# Substitution analysis of an antibody Fv against an SCP2 domain-containing protein

The target was a bacterial SCP2 domain-containing protein.

Target sequence: MPKFPSKEWLDEAVRLTNADPECAIAGKGWKGDFGAVIEAEQGKLDKPFVIHVEPGDCDIKRARVLSDPDDLDELEPVYLARAPYSVWKQLLLGTLDPVEAVLKRRISMRGDLQPLIERMRYKGIADRVFAALKTEFPDGP

Starting Fv, with heavy (HC) and light (LC) chains each numbered sequentially: VH: QVQLVQSGAEVKKPGASVKVSCKAFGYTFTRSYIHWVRQAPGQGLEWVGWINPNSGNTNYAQKFQGRVTMTRDTSISTAYMELSRLRSDDTAVYYCARQGLPYLKLGIWGQGTMVTVSS VL: DIQMTQSPSSVSASVGDRVTIACRASESEDADYNWYQQRPGKAPQLLIYAANLLKSGVPSRFSGSGSGTDFTLTINSLQPEDFATYYCQQLDELLATFGGGTKLEIK

Here is the predicted structure of the unmutated complex.
């Protein structure tokens, strides 16, 4: 049962996303790689967890866990999101609205947001993927 | 190899202007802010401002507002800082530095450009 | 205006000593906090970013800590190459502010 965040959790999330019937449609026309930082929080996550995601032909080609946030600087991802562990957890649980999180700067986003906004109607992919994951949170439910 | 290479030393008289260049190598120039930082002889680091090379937007420290202009030429991956109405206390080494991500930091610095203002 | 108050302004120490340098921000900001080392005649070099993360290639005898307004750089077991000037910095999307510097000299 994969712990969030972990490589096992990420790999399963990617597999489920790529298997979702809406993935190819939602991914059509998407350009640019994505970097994400899950920031450490005392008593919840001891060190940053760093992810790099490469899009493929209408799917996810590769997702990697990087050992150092500075590695993202070298990769120059087109999209970059950074937030504390608790913010990511709230987004996964659906207790924080993604649009509100960006507008209130609960999550730091870099990149052109228009392609993300255009794909909000495919949010159901993320909901189905998370529902199928049996996620263990280090700080409990 | 990521690096920033600056123009050579300048000697100027009070009242003149100076324009320092900073050429970027080894990364996508438009994706990272360039900061300018100066250091008078025997003194600490003093932030002058930044430029976003993608948009051309700038932000200057209050002390330099009205005397500094930062520009860039994206076709040659070069940032510029121009300081006008020079005074003797503008004598300093002027550095450019690249802002990094995902955490904000100045990870790559130019070698510095000595600007001497004397009569 | 944000101010970064750095102390001490100078430290005299011997090879092998442990040194601690402090930095205080005048306001707690949603910002990143960095430490730089500057050897005489050289450009500054990033040492620590995000308060406590070591830049790649920086020796593990350097460490950073702190949160809110109070930040600390610690050097364990000083080496000859560590005698330099150290600067803290607050950096957000609008501004950068450096501390006044700490000159670390050989005793």

No experiments were performed, so all structures and binding effects are computational predictions.

## Charged contacts at target Asp70 and Arg110

Judged against the starting sequence, HC G100K + LC K55N conferred greatly diminished predicted binding. LC Lys55 had formed a salt bridge with target Asp70, and HC Gly100 had grazed target Asp73. The variant could not be placed reliably, so its contacts were unknown. Loss of the charge pair or crowding by the new lysine may have been responsible.

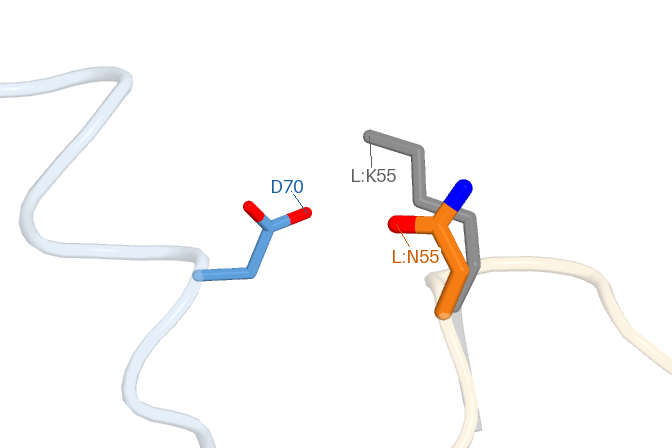
LC K55N beside target Asp70, with the variant overlaid on the earlier pose (old side chain gray, new orange, target residues blue). In every panel, a dashed line is a polar contact in that particular model; the discussion ignores those that don't recur across predictions.

Predicted affinity increased following HC Y33E + LC L94D, and this variant became the parent sequence. HC Tyr33 in CDR-H1 had made no persistent contact, whereas the glutamate formed a salt bridge with target Arg110. LC position 94 did not steadily engage the target with either side chain. The new charge pair was therefore the likelier cause, although neither substitution was tested alone.

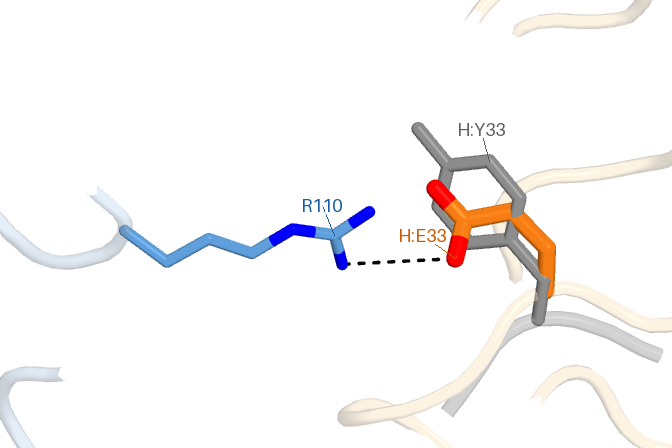
HC Y33E beside target Arg110.

## CDR-H3 and the surface around target Leu80

Taken as a pair, HC P102L + L104R appeared to favor binding in the model, and both were carried forward. HC Pro102 had rested against target Val37, Pro69, Leu72 and Leu80. The leucine lay along target Leu80, Ala81 and Arg82, keeping the backbone hydrogen bond to Arg82. HC Leu104 had brushed target Arg82 and Arg110, while its replacement found no stable partner.

Elsewhere, the HC Arg31 backbone gained a hydrogen bond to target Arg110, but HC Glu33 lost its salt bridge and HC Arg98 traded its salt bridge with target Asp73 for a bond to that residue's backbone. Removing the rigid proline may have let the loop settle differently.

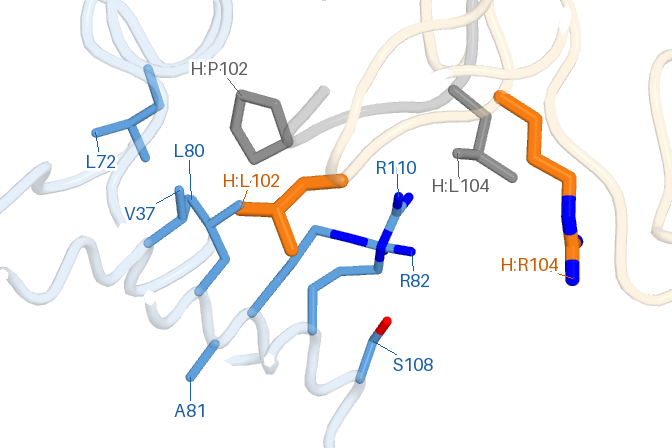
HC P102L + L104R among target Val37, Leu72, Leu80, Ala81, Arg82 and Arg110.

Computed affinity after HC R98Y + L101Y + L102V stood far below that of the parent sequence. HC Tyr98 hydrogen-bonded to target Glu76 instead of Asp73, HC Tyr101 added contacts with target Pro77, and HC Val102 sat against target Leu72, Asp73 and Leu80. Meanwhile, the hydrogen bonds from HC Thr28 to target Glu76 and from HC Arg31 to the target Pro77 backbone disappeared. The bulky tyrosines may have made their contacts at the expense of CDR-H1.

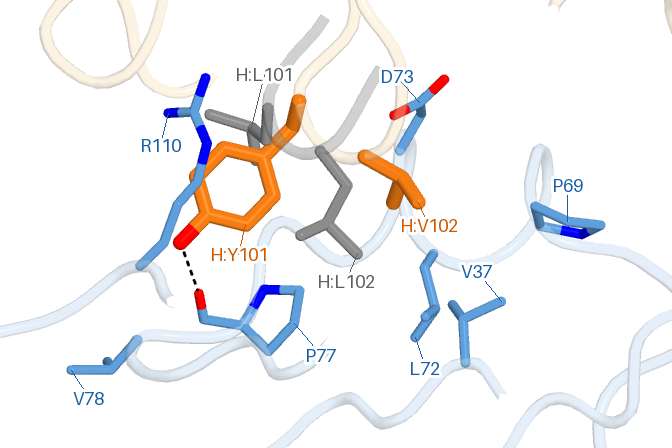
HC L101Y + L102V among target Leu72, Asp73, Pro77, Val78 and Arg110.

Relative to the parent sequence, HC N54D + L102S conferred diminished predicted binding. HC Ser102 hydrogen-bonded to the target Pro69 backbone and still touched Leu80, but gave up the leucine's packing against Ala81 and Arg82. HC Leu101 shifted from target Leu80 to Asp73, and the HC Glu33 salt bridge returned. HC position 54 had no lasting contact before or after. Reduced packing or added negative charge facing a partly acidic site could have contributed, but this step did not separate them.

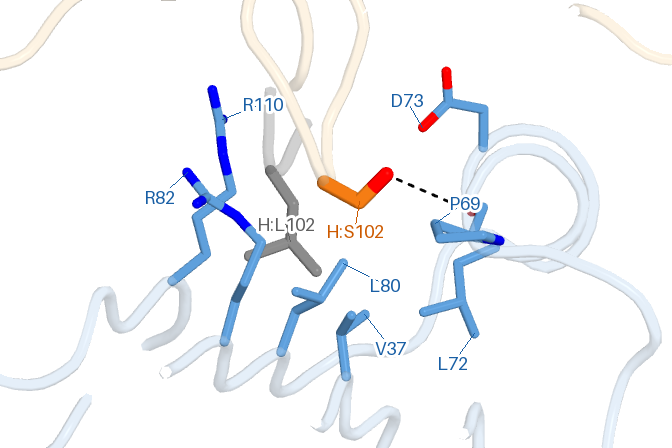
HC L102S among target Pro69, Asp73, Leu80 and Arg82.

Modelled affinity decreased sharply following HC L102Y + LC Y49A, with the parent sequence as reference. LC Tyr49, a framework residue, had leaned on target Asp70 and hydrogen-bonded to its backbone, which an alanine side chain cannot reproduce. Tyrosine may also have been too large for the space HC Leu102 occupied beside target Leu80. No dependable binding geometry emerged to test either explanation.

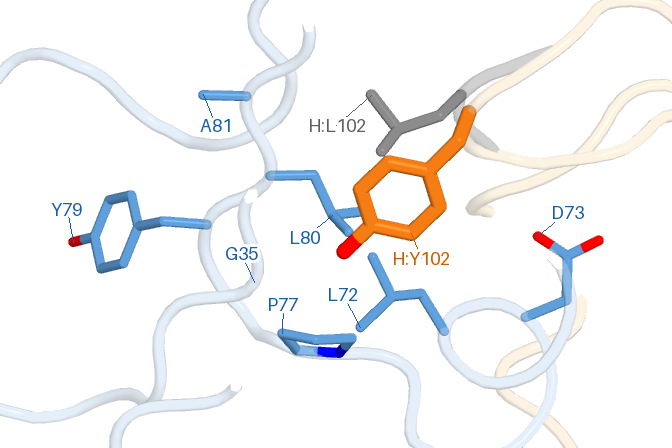
HC L102Y overlaid on the earlier pose, among target Leu72, Asp73, Pro77, Tyr79, Leu80 and Ala81.

Taken together, HC N52K + HC L102S + LC K55Q appeared to favor predicted binding, and the variant became the parent sequence. HC Ser102 packed less extensively than leucine, retaining target Leu80, but hydrogen-bonded to target Asp73 through both side chain and backbone. LC Gln55 replaced the salt bridge to target Asp70 with a hydrogen bond, while HC position 52 remained without a steady partner. Target Arg110 regained HC Glu33 and acquired a bond to the HC Gly100 backbone.

The same serine had been part of an unfavorable step earlier, when its hydroxyl engaged target Pro69. Its value therefore seemed to depend on the accompanying substitutions.

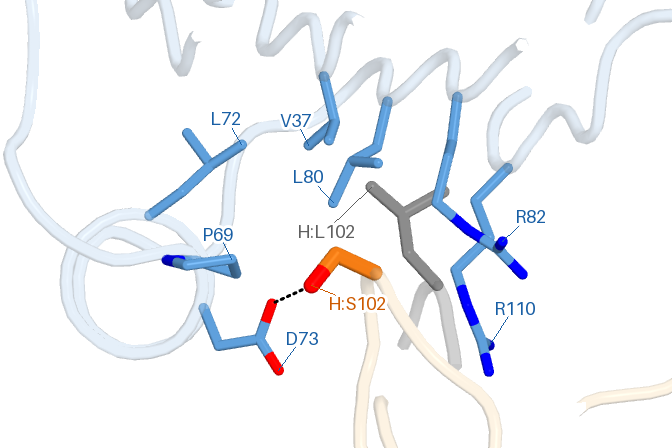
HC L102S with target Pro69, Asp73, Leu80, Arg82 and Arg110.

After the reversions HC E33Y + S102L, expected affinity stood far below that of the new parent sequence. The leucine spread across target Val37, Pro69, Leu72 and Leu80 but lacked the hydroxyl that had bonded to Asp73. Target Arg110 lost its salt bridge, its bond to HC Gly100 and its packing against HC Leu101. Broader hydrophobic contact apparently could not compensate for these losses.

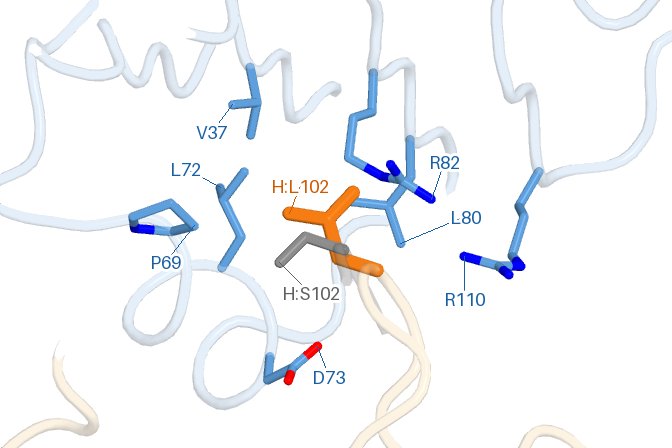
HC S102L among target Val37, Pro69, Leu72, Asp73 and Leu80.

Compared with the parent sequence, HC L101H + Y103E conferred much weaker predicted binding. HC Leu101 had nestled against target Asp73, Glu76 and Arg110, and HC Tyr103 had covered target Val37, Pro69 and Arg82. The variant's placement was uncertain, but the more polar replacements probably sacrificed this packing. Glutamate may also have been repelled by nearby acidic target residues.

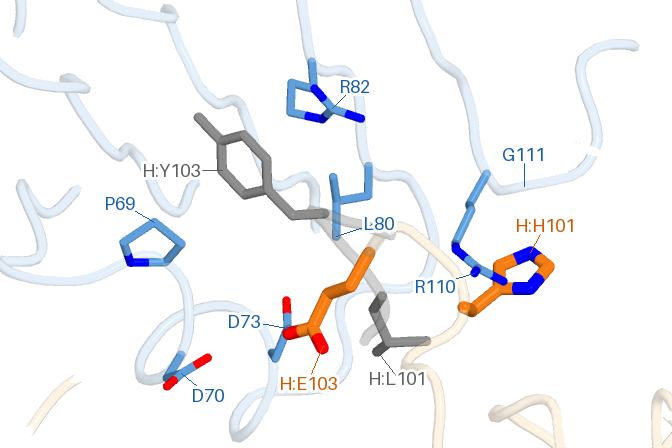
HC L101H + Y103E overlaid on the earlier pose, among target Pro69, Asp70, Asp73, Leu80, Arg82 and Arg110.

## Light-chain contacts at target Arg82, Pro48 and Arg105

Predicted affinity decreased from that of the parent sequence following HC K52N + HC Q99E + LC D32E. LC Glu32 kept the aspartate's salt bridge with target Arg82, but the longer side chain brought its negative charge close to target Glu39. HC Arg104 also moved from the vicinity of target Arg82 toward Arg110. HC position 99 still only skimmed target Arg110, and HC position 52 stayed unengaged. Repulsion between like charges was a plausible cause.

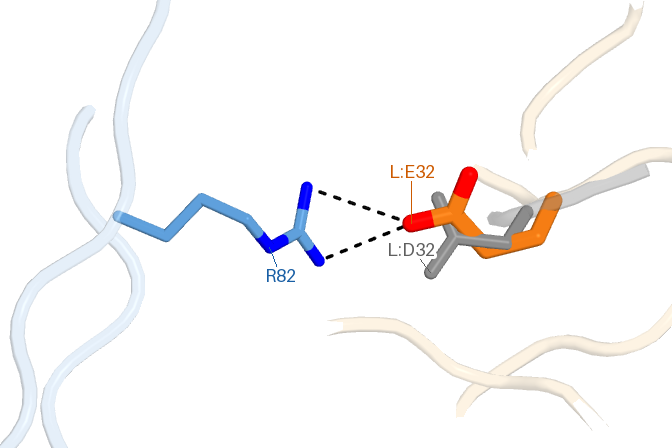
LC D32E beside target Arg82.

In combination, HC Y27F + LC L53F appeared to disfavor binding strongly in the model. Local contacts changed little: HC position 27 remained marginal to target Glu76, and LC Phe53 met target Pro48 as the leucine had. Farther away, target Arg110 lost its bonds to HC Glu33 and Gly100 and its packing with HC Leu101. This suggested a shift in how the Fv sat, which gains such as a salt bridge from LC Asp30 to target Arg105 did not offset.

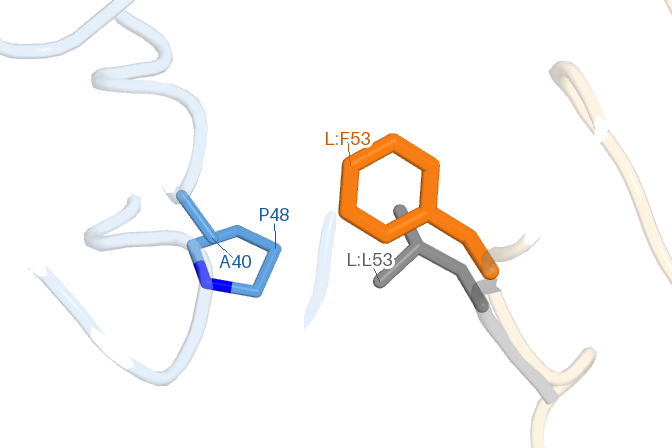
LC L53F beside target Ala40 and Pro48.

Computed affinity after LC L53F + E93D stood far below that of the parent sequence. LC Phe53 again rested on target Pro48, and LC Asp93 preserved the glutamate's salt bridge with target Arg105, so the contacts did not explain the decline. Phenylalanine was common to this step and the preceding one, which cast suspicion on its bulk without isolating it.

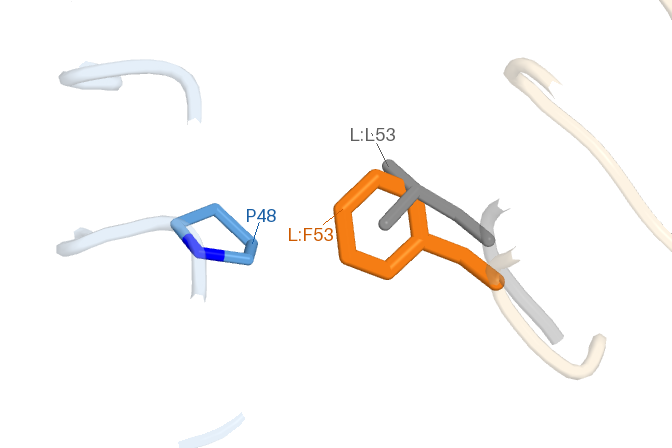
LC L53F beside target Pro48.

## CDR-H3 between target Asp73, Arg82 and Arg110

Judged against the parent sequence, HC L101D + Y103Q conferred greatly diminished predicted binding. No trustworthy arrangement of the complex was obtained. Aspartate would have put a negative charge where leucine had contacted target Asp73 and Glu76, and glutamine offered no aromatic face for target Val37 and Pro69. The result agreed with the earlier polar substitutions at these positions.

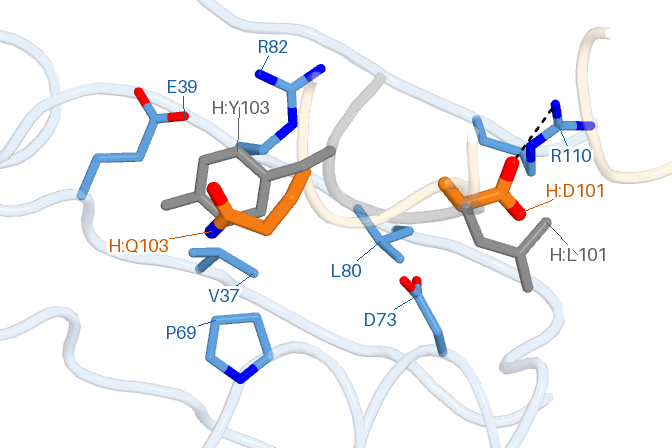
HC L101D + Y103Q overlaid on the earlier pose, among target Val37, Glu39, Pro69, Asp73, Arg82 and Arg110.

Modelled affinity was roughly maintained following HC G100A + R104K, and the parent sequence was retained. HC Ala100 kept the backbone hydrogen bond to target Arg110, suggesting room for a methyl group. HC Lys104, like the arginine, left a positive charge near target Arg82. The salt bridge between LC Glu93 and target Arg105 was lost without an evident net cost.

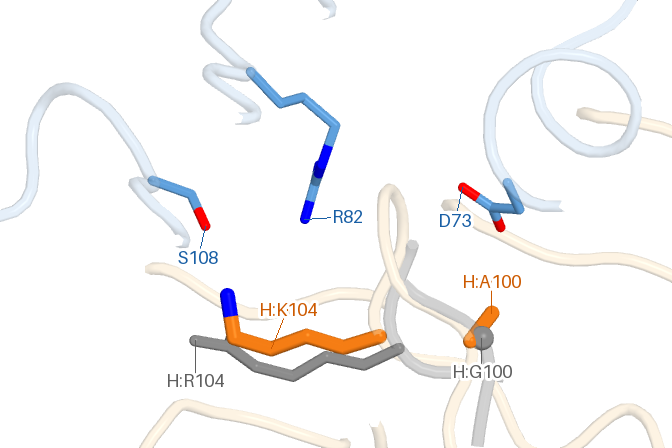
HC G100A + R104K among target Asp73, Arg82 and Ser108.

## The interface as a whole

The best design carried HC Y33E + N52K + P102S + L104R and LC K55Q + L94D. Its interface was modelled with confidence, and its predicted binding was far better than that of the starting Fv.

Final sequence: VH: QVQLVQSGAEVKKPGASVKVSCKAFGYTFTRSEIHWVRQAPGQGLEWVGWIKPNSGNTNYAQKFQGRVTMTRDTSISTAYMELSRLRSDDTAVYYCARQGLSYRKLGIWGQGTMVTVSS VL: DIQMTQSPSSVSASVGDRVTIACRASESEDADYNWYQQRPGKAPQLLIYAANLLQSGVPSRFSGSGSGTDFTLTINSLQPEDFATYYCQQLDEDLATFGGGTKLEIK

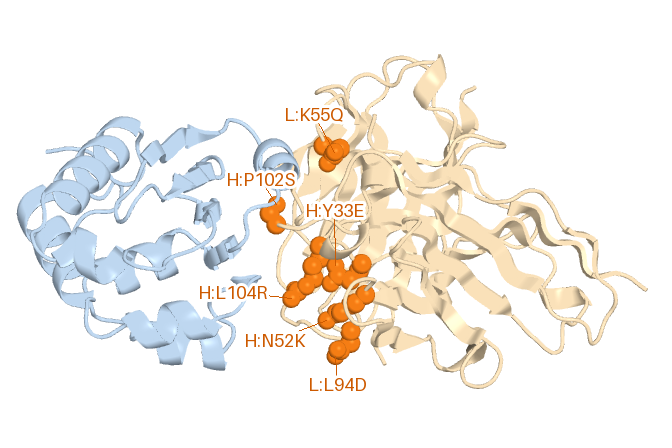
The whole final complex, with the target pale blue, the binder pale orange and side chains that differ from the start as orange spheres.

The predictions favored an interface centered on CDR-H3, with a small residue at HC 100, leucine at HC 101 and tyrosine at HC 103. This combined side-chain packing with backbone hydrogen bonds to target Asp73, Arg82 and Arg110. The preferred combination also included serine at HC 102, bonded to target Asp73, and glutamate at HC 33, paired with target Arg110, although neither the serine nor that salt bridge guaranteed a gain.

Around this core, the favored model held target Glu76 with polar HC Thr28 and Arg31, and target Asp70 with HC Lys105 and LC Gln55. It placed the short acidic LC Asp32 against target Arg82, aliphatic LC Leu53 against target Pro48 and, perhaps less critically, LC Glu93 against target Arg105.

The predictions disfavored variants with lysine at HC 100, tyrosine at HC 98, 101 or 102, polar or acidic replacements at HC 101 and 103, glutamate at LC 32, alanine at LC 49, phenylalanine at LC 53 or asparagine at LC 55. Because every step combined substitutions, these preferences for individual positions remained inferences.